Mutations in a minibinder against ribosomal protein uL10

The target was large ribosomal subunit protein uL10 from the Patescibacteria group.

Target sequence: MPKTKQQKTAVIDTLSKGLKEAKAVVFANFQGLTVVEAEELRNLCRTENIKVVAAKKTLVKKACEQAGYEVNPKEFEGGIATFYGVGDEVAPARIVNNFAKKHEIVKIFGGLLEGKFISADFVQSLATLPSKQELLAKLVSSLNAPVSGLVTVMSGNLRGFVRVLDAYKNSKASV

Starting binder sequence: SFEEYKEKLLESEELREIYNKYLELKKKDPLLAMVFEIYFGPLMELFGGDVEKAKEPLKKLIDYFIDKANQ

Computed backbone of the complex, before any changes:
Amino acid sequence: MPKTKQQKTAVIDTLSKGLKEAKAVVFANFQGLTVVEAEELRNLCRTENIKVVAAKKTLVKKACEQAGYEVNPKEFEGGIATFYGVGDEVAPARIVNNFAKKHEIVKIFGGLLEGKFISADFVQSLATLPSKQELLAKLVSSLNAPVSGLVTVMSGNLRGFVRVLDAYKNSKASV
Amino acid sequence: SFEEYKEKLLESEELREIYNKYLELKKKDPLLAMVFEIYFGPLMELFGGDVEKAKEPLKKLIDYFIDKANQ
Repeated sequence: MPKTKQQKTAVIDTLSKGLKEAKAVVFANFQGLTVVEAEELRNLCRTENIKVVAAKKTLVKKACEQAGYEVNPKEFEGGIATFYGVGDEVAPARIVNNFAKKHEIVKIFGGLLEGKFISADFVQSLATLPSKQELLAKLVSSLNAPVSGLVTVMSGNLRGFVRVLDAYKNSKASV
Repeated sequence: SFEEYKEKLLESEELREIYNKYLELKKKDPLLAMVFEIYFGPLMELFGGDVEKAKEPLKKLIDYFIDKANQ
């Protein structure tokens, strides 16, 4: 059933606002997923606060234009799922790519990173990167710095101290 | 932003090497250079914006992305 003009405008406005606020965006095929599979993907996205909006190619293209982004994906067909969030820039790529490995019908068309279009291949490369917290924890851990030395540096910067503690906790928790 | 630290990175030989590696990365793979900048910001916040204290992890961060660009 085709959407009314009012429904199409609402989708375009919702997507456009999300695209402007998002740190990273992934575009992928959703057609052919069962209802159960689609709900599984939406649930994975909810755990990372990633929004998912399904719309026709023409609506997605208009939303990108309204947000001020140039997107001309040759491979976009029919129904497009747009995944976006304001959190970790790698999370949309990681979730969608990992899901696509288990569900071959999901095809990544590309994405947006820092307002620039990125290819499907680059989205796949992003999915292999550690999170910002994981990478920073590895970099700080490799310094082999004494705990007192870290506390001294970070006492002069309370905000930085909180972030280093989070990085250490995440690094040790991933073991 | 990475551009805000340019003058500080040019003050010493070791820091200049980090800046030069960033320029090489940006020329070879502008998208990976953009990803480096995304990780650079939080790393500098951990060290209060002090490039000398962040020198060693900055070397490792830029080398990590250069290795990615060469793969």

All structures and binding effects described here were predicted by computation, and none was measured in a laboratory.

The first design combined Y39W and K53I and was predicted to bind worse than its parent, the starting binder. Y39, in the binder's third helix, had hydrogen-bonded to the backbone of target P130 and rested against K132 and L135. K53, in the fourth helix, had no consistent contact with the target. The mutant could not be placed reliably. Tryptophan is bulkier than tyrosine and lacks its hydroxyl, making Y39W the likelier cause, but the mutations were not tested separately. Neither was kept.

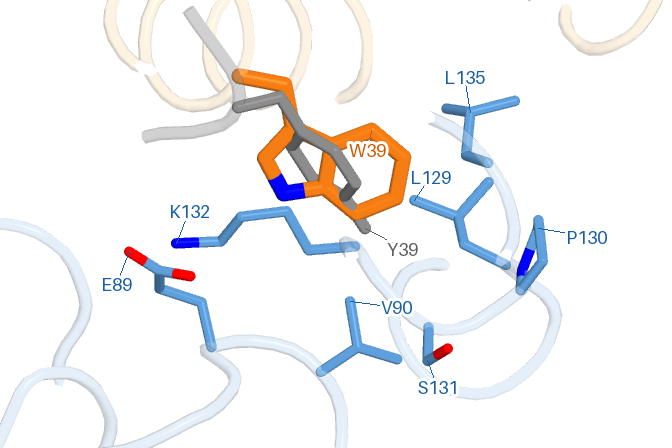
Y39W is shown near target P130, K132 and L135, with the old side chain in gray, the new one in orange and target residues in blue. Throughout, dashed lines are the polar contacts of just the one model drawn; some don't hold up in repeat predictions, and the text doesn't count them.

L31K, in the third helix, left predicted affinity about the same. Leucine had touched target I118 and F122, and lysine retained only F122, perhaps through the nonpolar part of its side chain. Binder L32 also lost F122, while binder P42 gained target K132 and binder Y64 gained target P130 and L135. These changes may have offset one another, and the parent was retained.

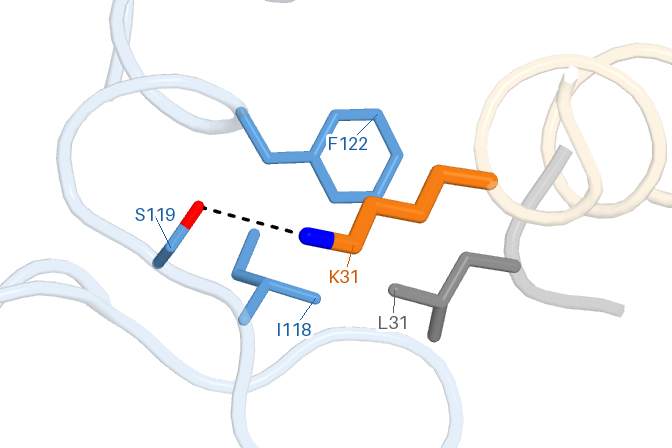
L31K is shown with target I118, S119 and F122.

The design carrying L46A, farther along the same helix, scored about level with the parent. Leucine had lain against target L136, whereas alanine touched target L158, and the neighboring binder residue F47 picked up target V140. A large side chain thus seemed dispensable at position 46, but the mutation was not adopted.

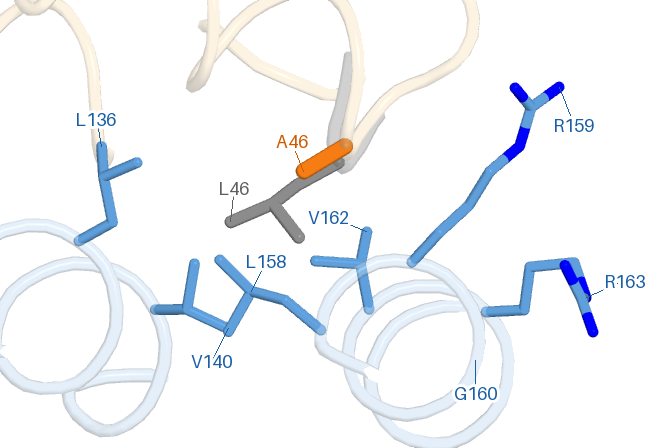
L46A is shown with target L136, V140 and L158.

When Y39Q was paired with L43P, predicted affinity decreased sharply. The pair removed the aromatic ring beside target K132 and L135, along with a leucine that had met target L136 and L139, and no dependable model of the complex emerged. Proline, which lacks a backbone amide hydrogen, may also have distorted the third helix. The design was discarded without showing how much each mutation contributed.

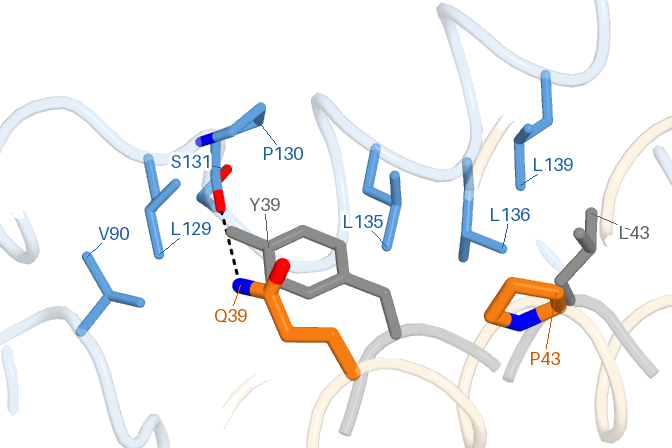
Y39Q and L43P are shown with target P130, L135, L136 and L139.

Together, V35A and L46Q were expected to hurt binding and were not kept. In the parent, these third-helix residues had touched target F122 and L136, respectively, while the mutant's placement was uncertain. Shortening one nonpolar side chain and making the other polar could each have left hydrophobic target surface less well covered.

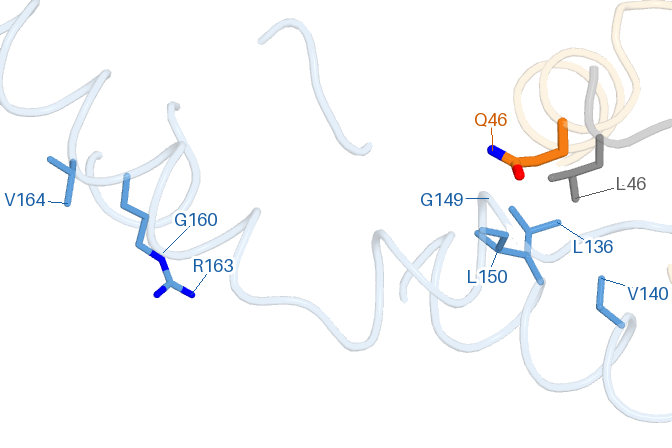
L46Q is shown with target L136, V140 and L150.

The combination of L31P and L46I was predicted to bind better. P31 held on to target F122 but not I118, while I46 kept target L136 and also reached G149, L150 and V153. Elsewhere, binder L32 traded target F122 for L129, which binder V35 also gained and binder Y64 lost. Binder P42 met target K132, and binder M34 lost target E114. The branched isoleucine may have fitted the nonpolar surface better, or proline may have adjusted the helix, but neither could be credited alone. This design became the parent.

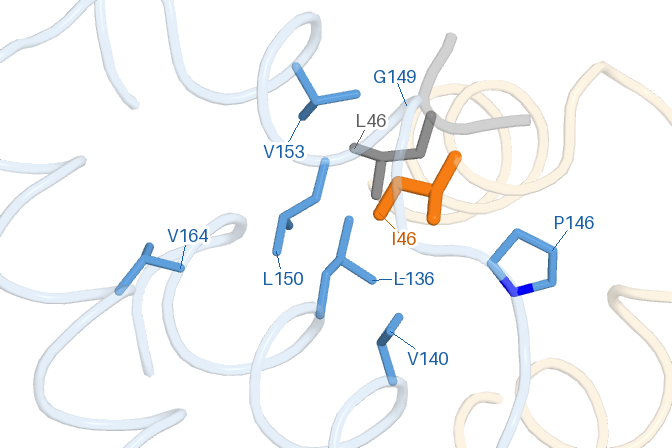
L46I is shown with target L136, G149, L150 and V153.

Adding P57A, in the fourth helix, increased predicted affinity. Proline had sat against target L143, whereas alanine only grazed L139 and L143. Binder K60 gained target L143, binder M34 recovered target E114, and binder I46 lost target G149. Since alanine made so little contact itself, the benefit may have come from a more regular helix that positioned its neighbors better. P57A was carried forward with L31P and L46I.

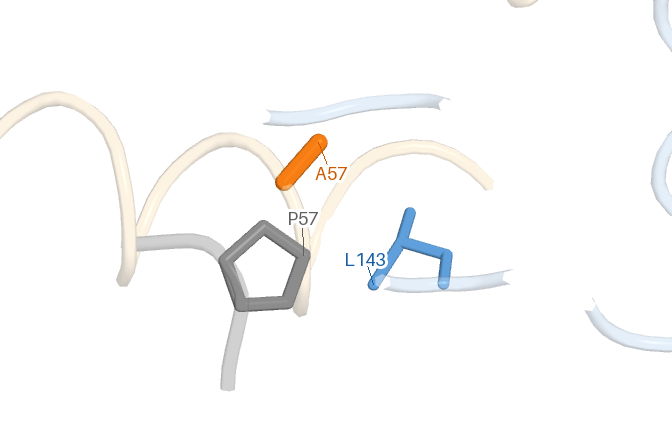
P57A is shown beside target L143.

D67N made no appreciable difference to predicted binding. Neither aspartate nor asparagine at this fourth-helix position contacted the target consistently, so the negative charge appeared to matter little to the interface. The parent was unchanged.

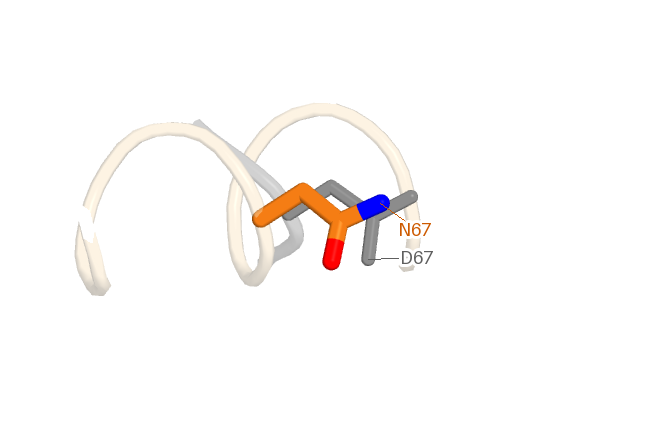
D67N is shown with no target residue near enough to be drawn.

With F47K, the design scored far below the parent and was dropped. F47, in the third helix, had only brushed target L143, yet the mutant had no reliable bound arrangement. That light contact did not explain so large a loss. Possibly the ring supported the binder's own fold, or a charge was poorly tolerated in its nonpolar surroundings.

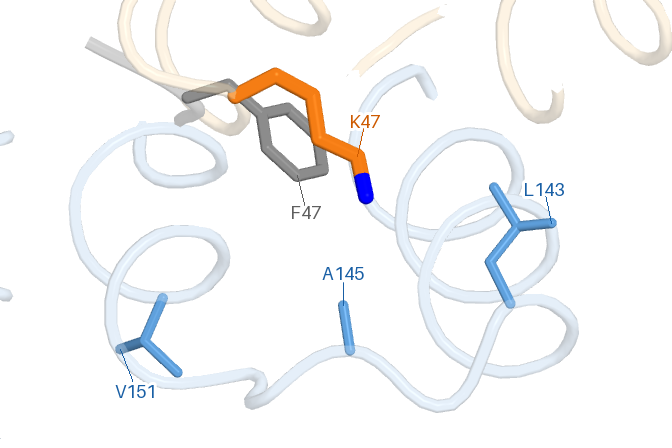
F47K is shown with target L143, A145 and V151.

A design with both P31F and P42A was predicted to bind far worse. The prolines had contacted target F122 and K132, respectively, and without them the binder could not be positioned with confidence. A large ring at position 31 might have crowded target F122, although an effect of alanine at position 42 could not be excluded. The parent was retained.

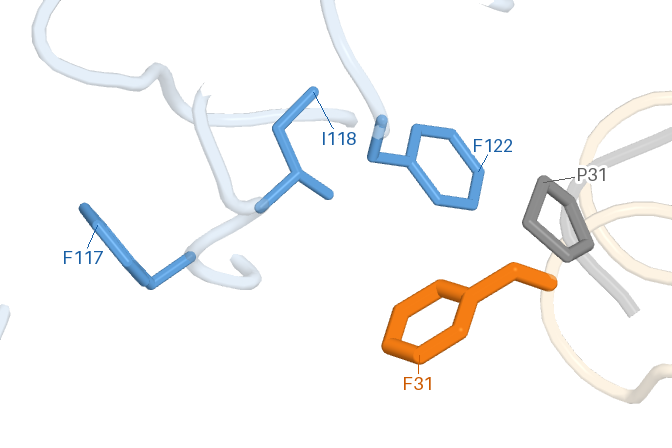
P31F is shown with target F117, I118 and F122.

P42K alone greatly decreased predicted affinity. Like the proline it replaced in the third helix, lysine touched target K132, but it brought a positive charge close to both that residue and target K23. Binder Y39 also lost a contact it had acquired with target S131. Repulsion between the lysines was a plausible cause, and the mutation was set aside.

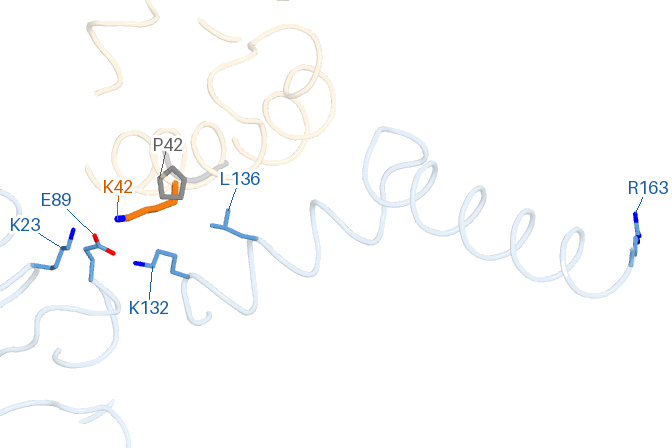
P42K is shown with target K23, E89 and K132.

The K60T design scored far below the parent and was not kept. Lysine had reached from the fourth helix to target L143, whereas threonine touched L139, and the binder shifted. Binder V35 and L43 gained target F122 and L139, respectively, but binder L32 lost target L129. Y39 lost its contact with target S131 and a hydrogen bond that it made, in this parent, to the backbone of target K132. The long lysine may have helped hold the binder in an orientation that suited Y39.

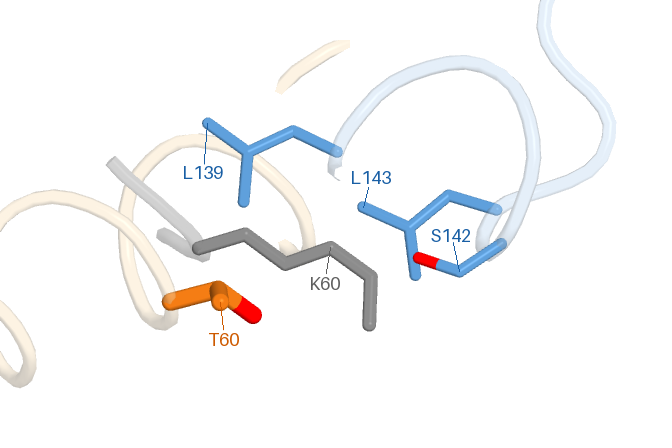
K60T is shown with target L139, S142 and L143.

Pairing Y39I with F47Y caused a large decrease in predicted affinity. In the parent, Y39 had hydrogen-bonded to the backbones of target P130 and K132 and lain against S131, K132 and L135, while F47 had skimmed target L143. The mutant's position on the target was uncertain. The isoleucine side chain cannot make those hydrogen bonds, and tyrosine at position 47 added a hydroxyl near nonpolar surface. Either change or both could have been responsible, and neither was adopted.

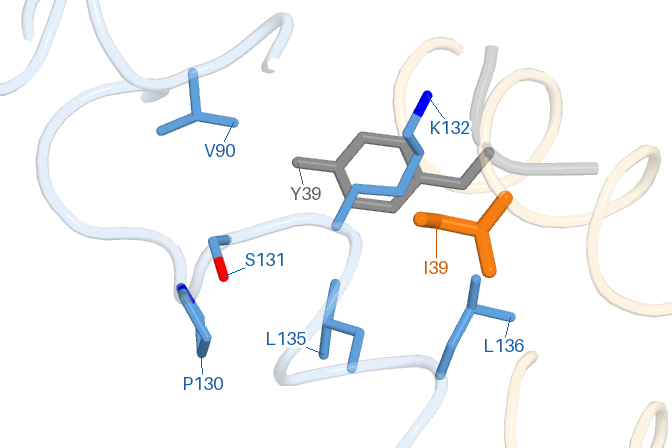
Y39I is shown with target P130, K132 and L135.

V35T was expected to hurt binding badly. Threonine preserved valine's contact with target L129 and added L126, but the binder moved, and its Y39 again lost target S131 and the hydrogen bond to K132. Threonine resembles valine in shape, with a hydroxyl replacing a methyl group, so the result suggested that polarity was unwelcome among these leucines. Valine stayed.

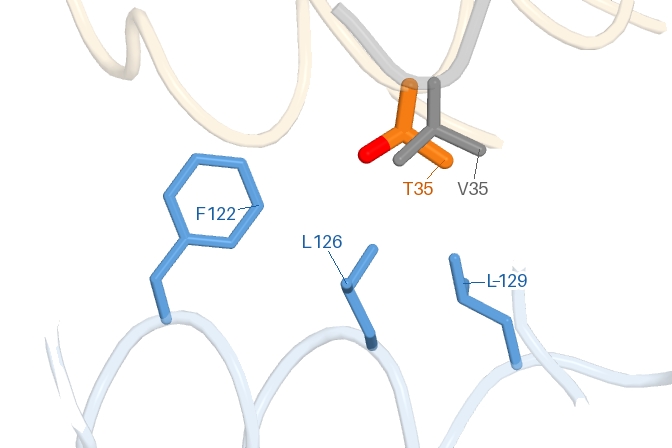
V35T is shown with target F122, L126 and L129.

The design with Y64M, in the fourth helix, was predicted to bind much worse. Tyrosine had spanned target P130 and L135, while methionine reached only L135. Binder L43 gained target L139, but binder K60 lost target L143, and binder Y39 gave up target S131 and its hydrogen bond to K132. A slender, flexible side chain apparently could not stand in for the broad ring beside the target loop, and the parent was kept.

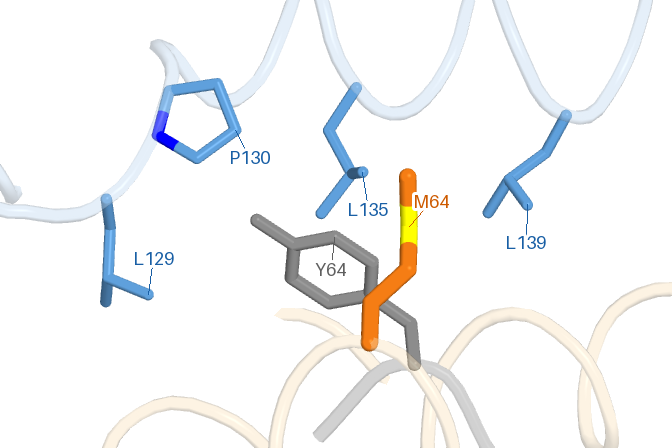
Y64M is shown with target L129, P130 and L135.

Y64L, at the same position, also scored far below the parent and was discarded. Leucine lost target P130 and made only glancing contact with L129 and L135. The binder shifted, its K68 lost target T128, and its Y39 lost the same two interactions as with Y64M. The two replacements together suggested that hydrophobicity alone was insufficient here, and that the reach and flat shape of tyrosine helped seat the binder.

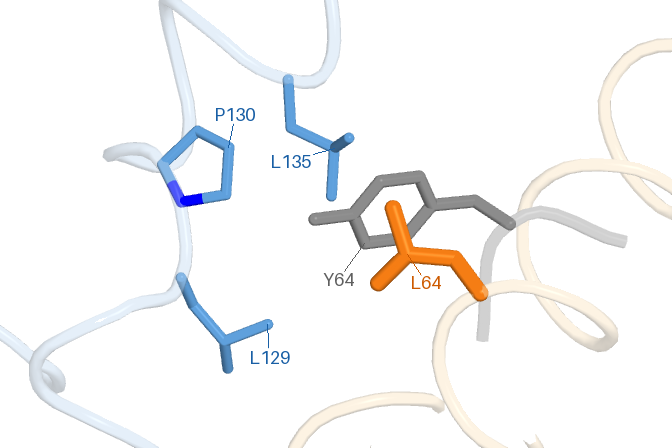
Y64L is shown with target L129, P130 and L135.

With P42G, predicted affinity increased. Proline had rested against target K132, whereas glycine only grazed K132 and L136. The binder settled into a different position, in which its V35 gained target F122 and its F65 lost target L135. Glycine usually destabilizes helices, and its own contacts did not explain the gain. Removing the proline ring without adding a side chain may have given the third helix room and freedom to fit better. This design became the parent.

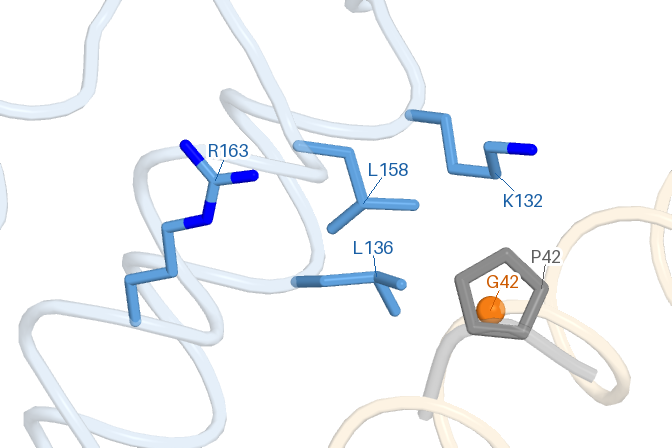
P42G is shown with target K132 and L136.

Y39E was expected to hurt binding severely and was not kept. Tyrosine had still made both backbone hydrogen bonds, to target P130 and K132, and touched S131, K132 and L135. With glutamate, no trustworthy complex was obtained. Although a negative charge might have attracted target K132, it probably could not make up for the missing ring and hydroxyl, since a carboxylate cannot donate a hydrogen bond and is costly to bury beside a leucine.

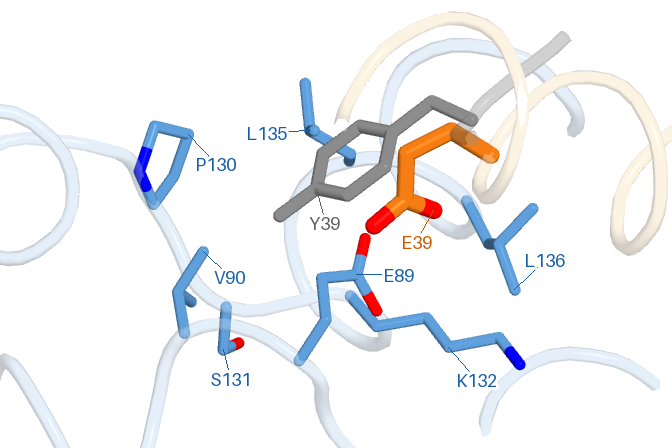
Y39E is shown with target P130, S131, K132 and L135.

The best design overall carried L31P, P42G, L46I and P57A. It was predicted to bind far better than the starting binder, and its interface was modelled with confidence.

Final binder sequence: SFEEYKEKLLESEELREIYNKYLELKKKDPPLAMVFEIYFGGLMEIFGGDVEKAKEALKKLIDYFIDKANQ

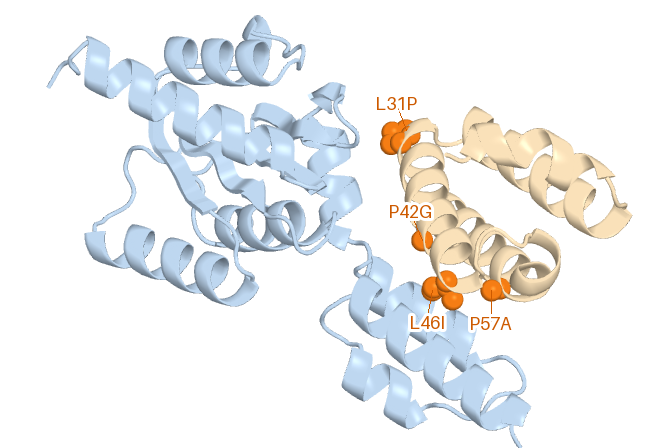
The final complex is shown with the target in pale blue, the binder in pale orange and the side chains that differ from the start as orange spheres.

The predictions favored a binder that laid two helices across a largely nonpolar target surface, with two tyrosines beside target P130. Binder Y39 combined ring packing with hydrogen bonds to the target backbone, and every design that replaced it scored below its parent, although only glutamate was tested alone. Binder Y64 bridged target P130 and L135, and neither methionine nor leucine could take its place. Around them, the predictions favored nonpolar valine at binder position 35 against target F122 and L129, phenylalanine at 47 against target V140, and the long lysine at 60 along target L139 and L143. Binder L43 and I46 covered target L136. Binder M34, I38, L61, F65 and K68 completed the interface but were never varied.

Small residues were preferred to proline at binder positions 42 and 57, glycine at the first and alanine at the second, while proline at 31 and isoleucine at 46 were supported only as a pair. The changes to avoid, according to the predictions, were a positive charge at position 42 near target K23 and K132, a polar side chain at 35, lysine at 47, the shorter threonine at 60, and the loss of either interface tyrosine.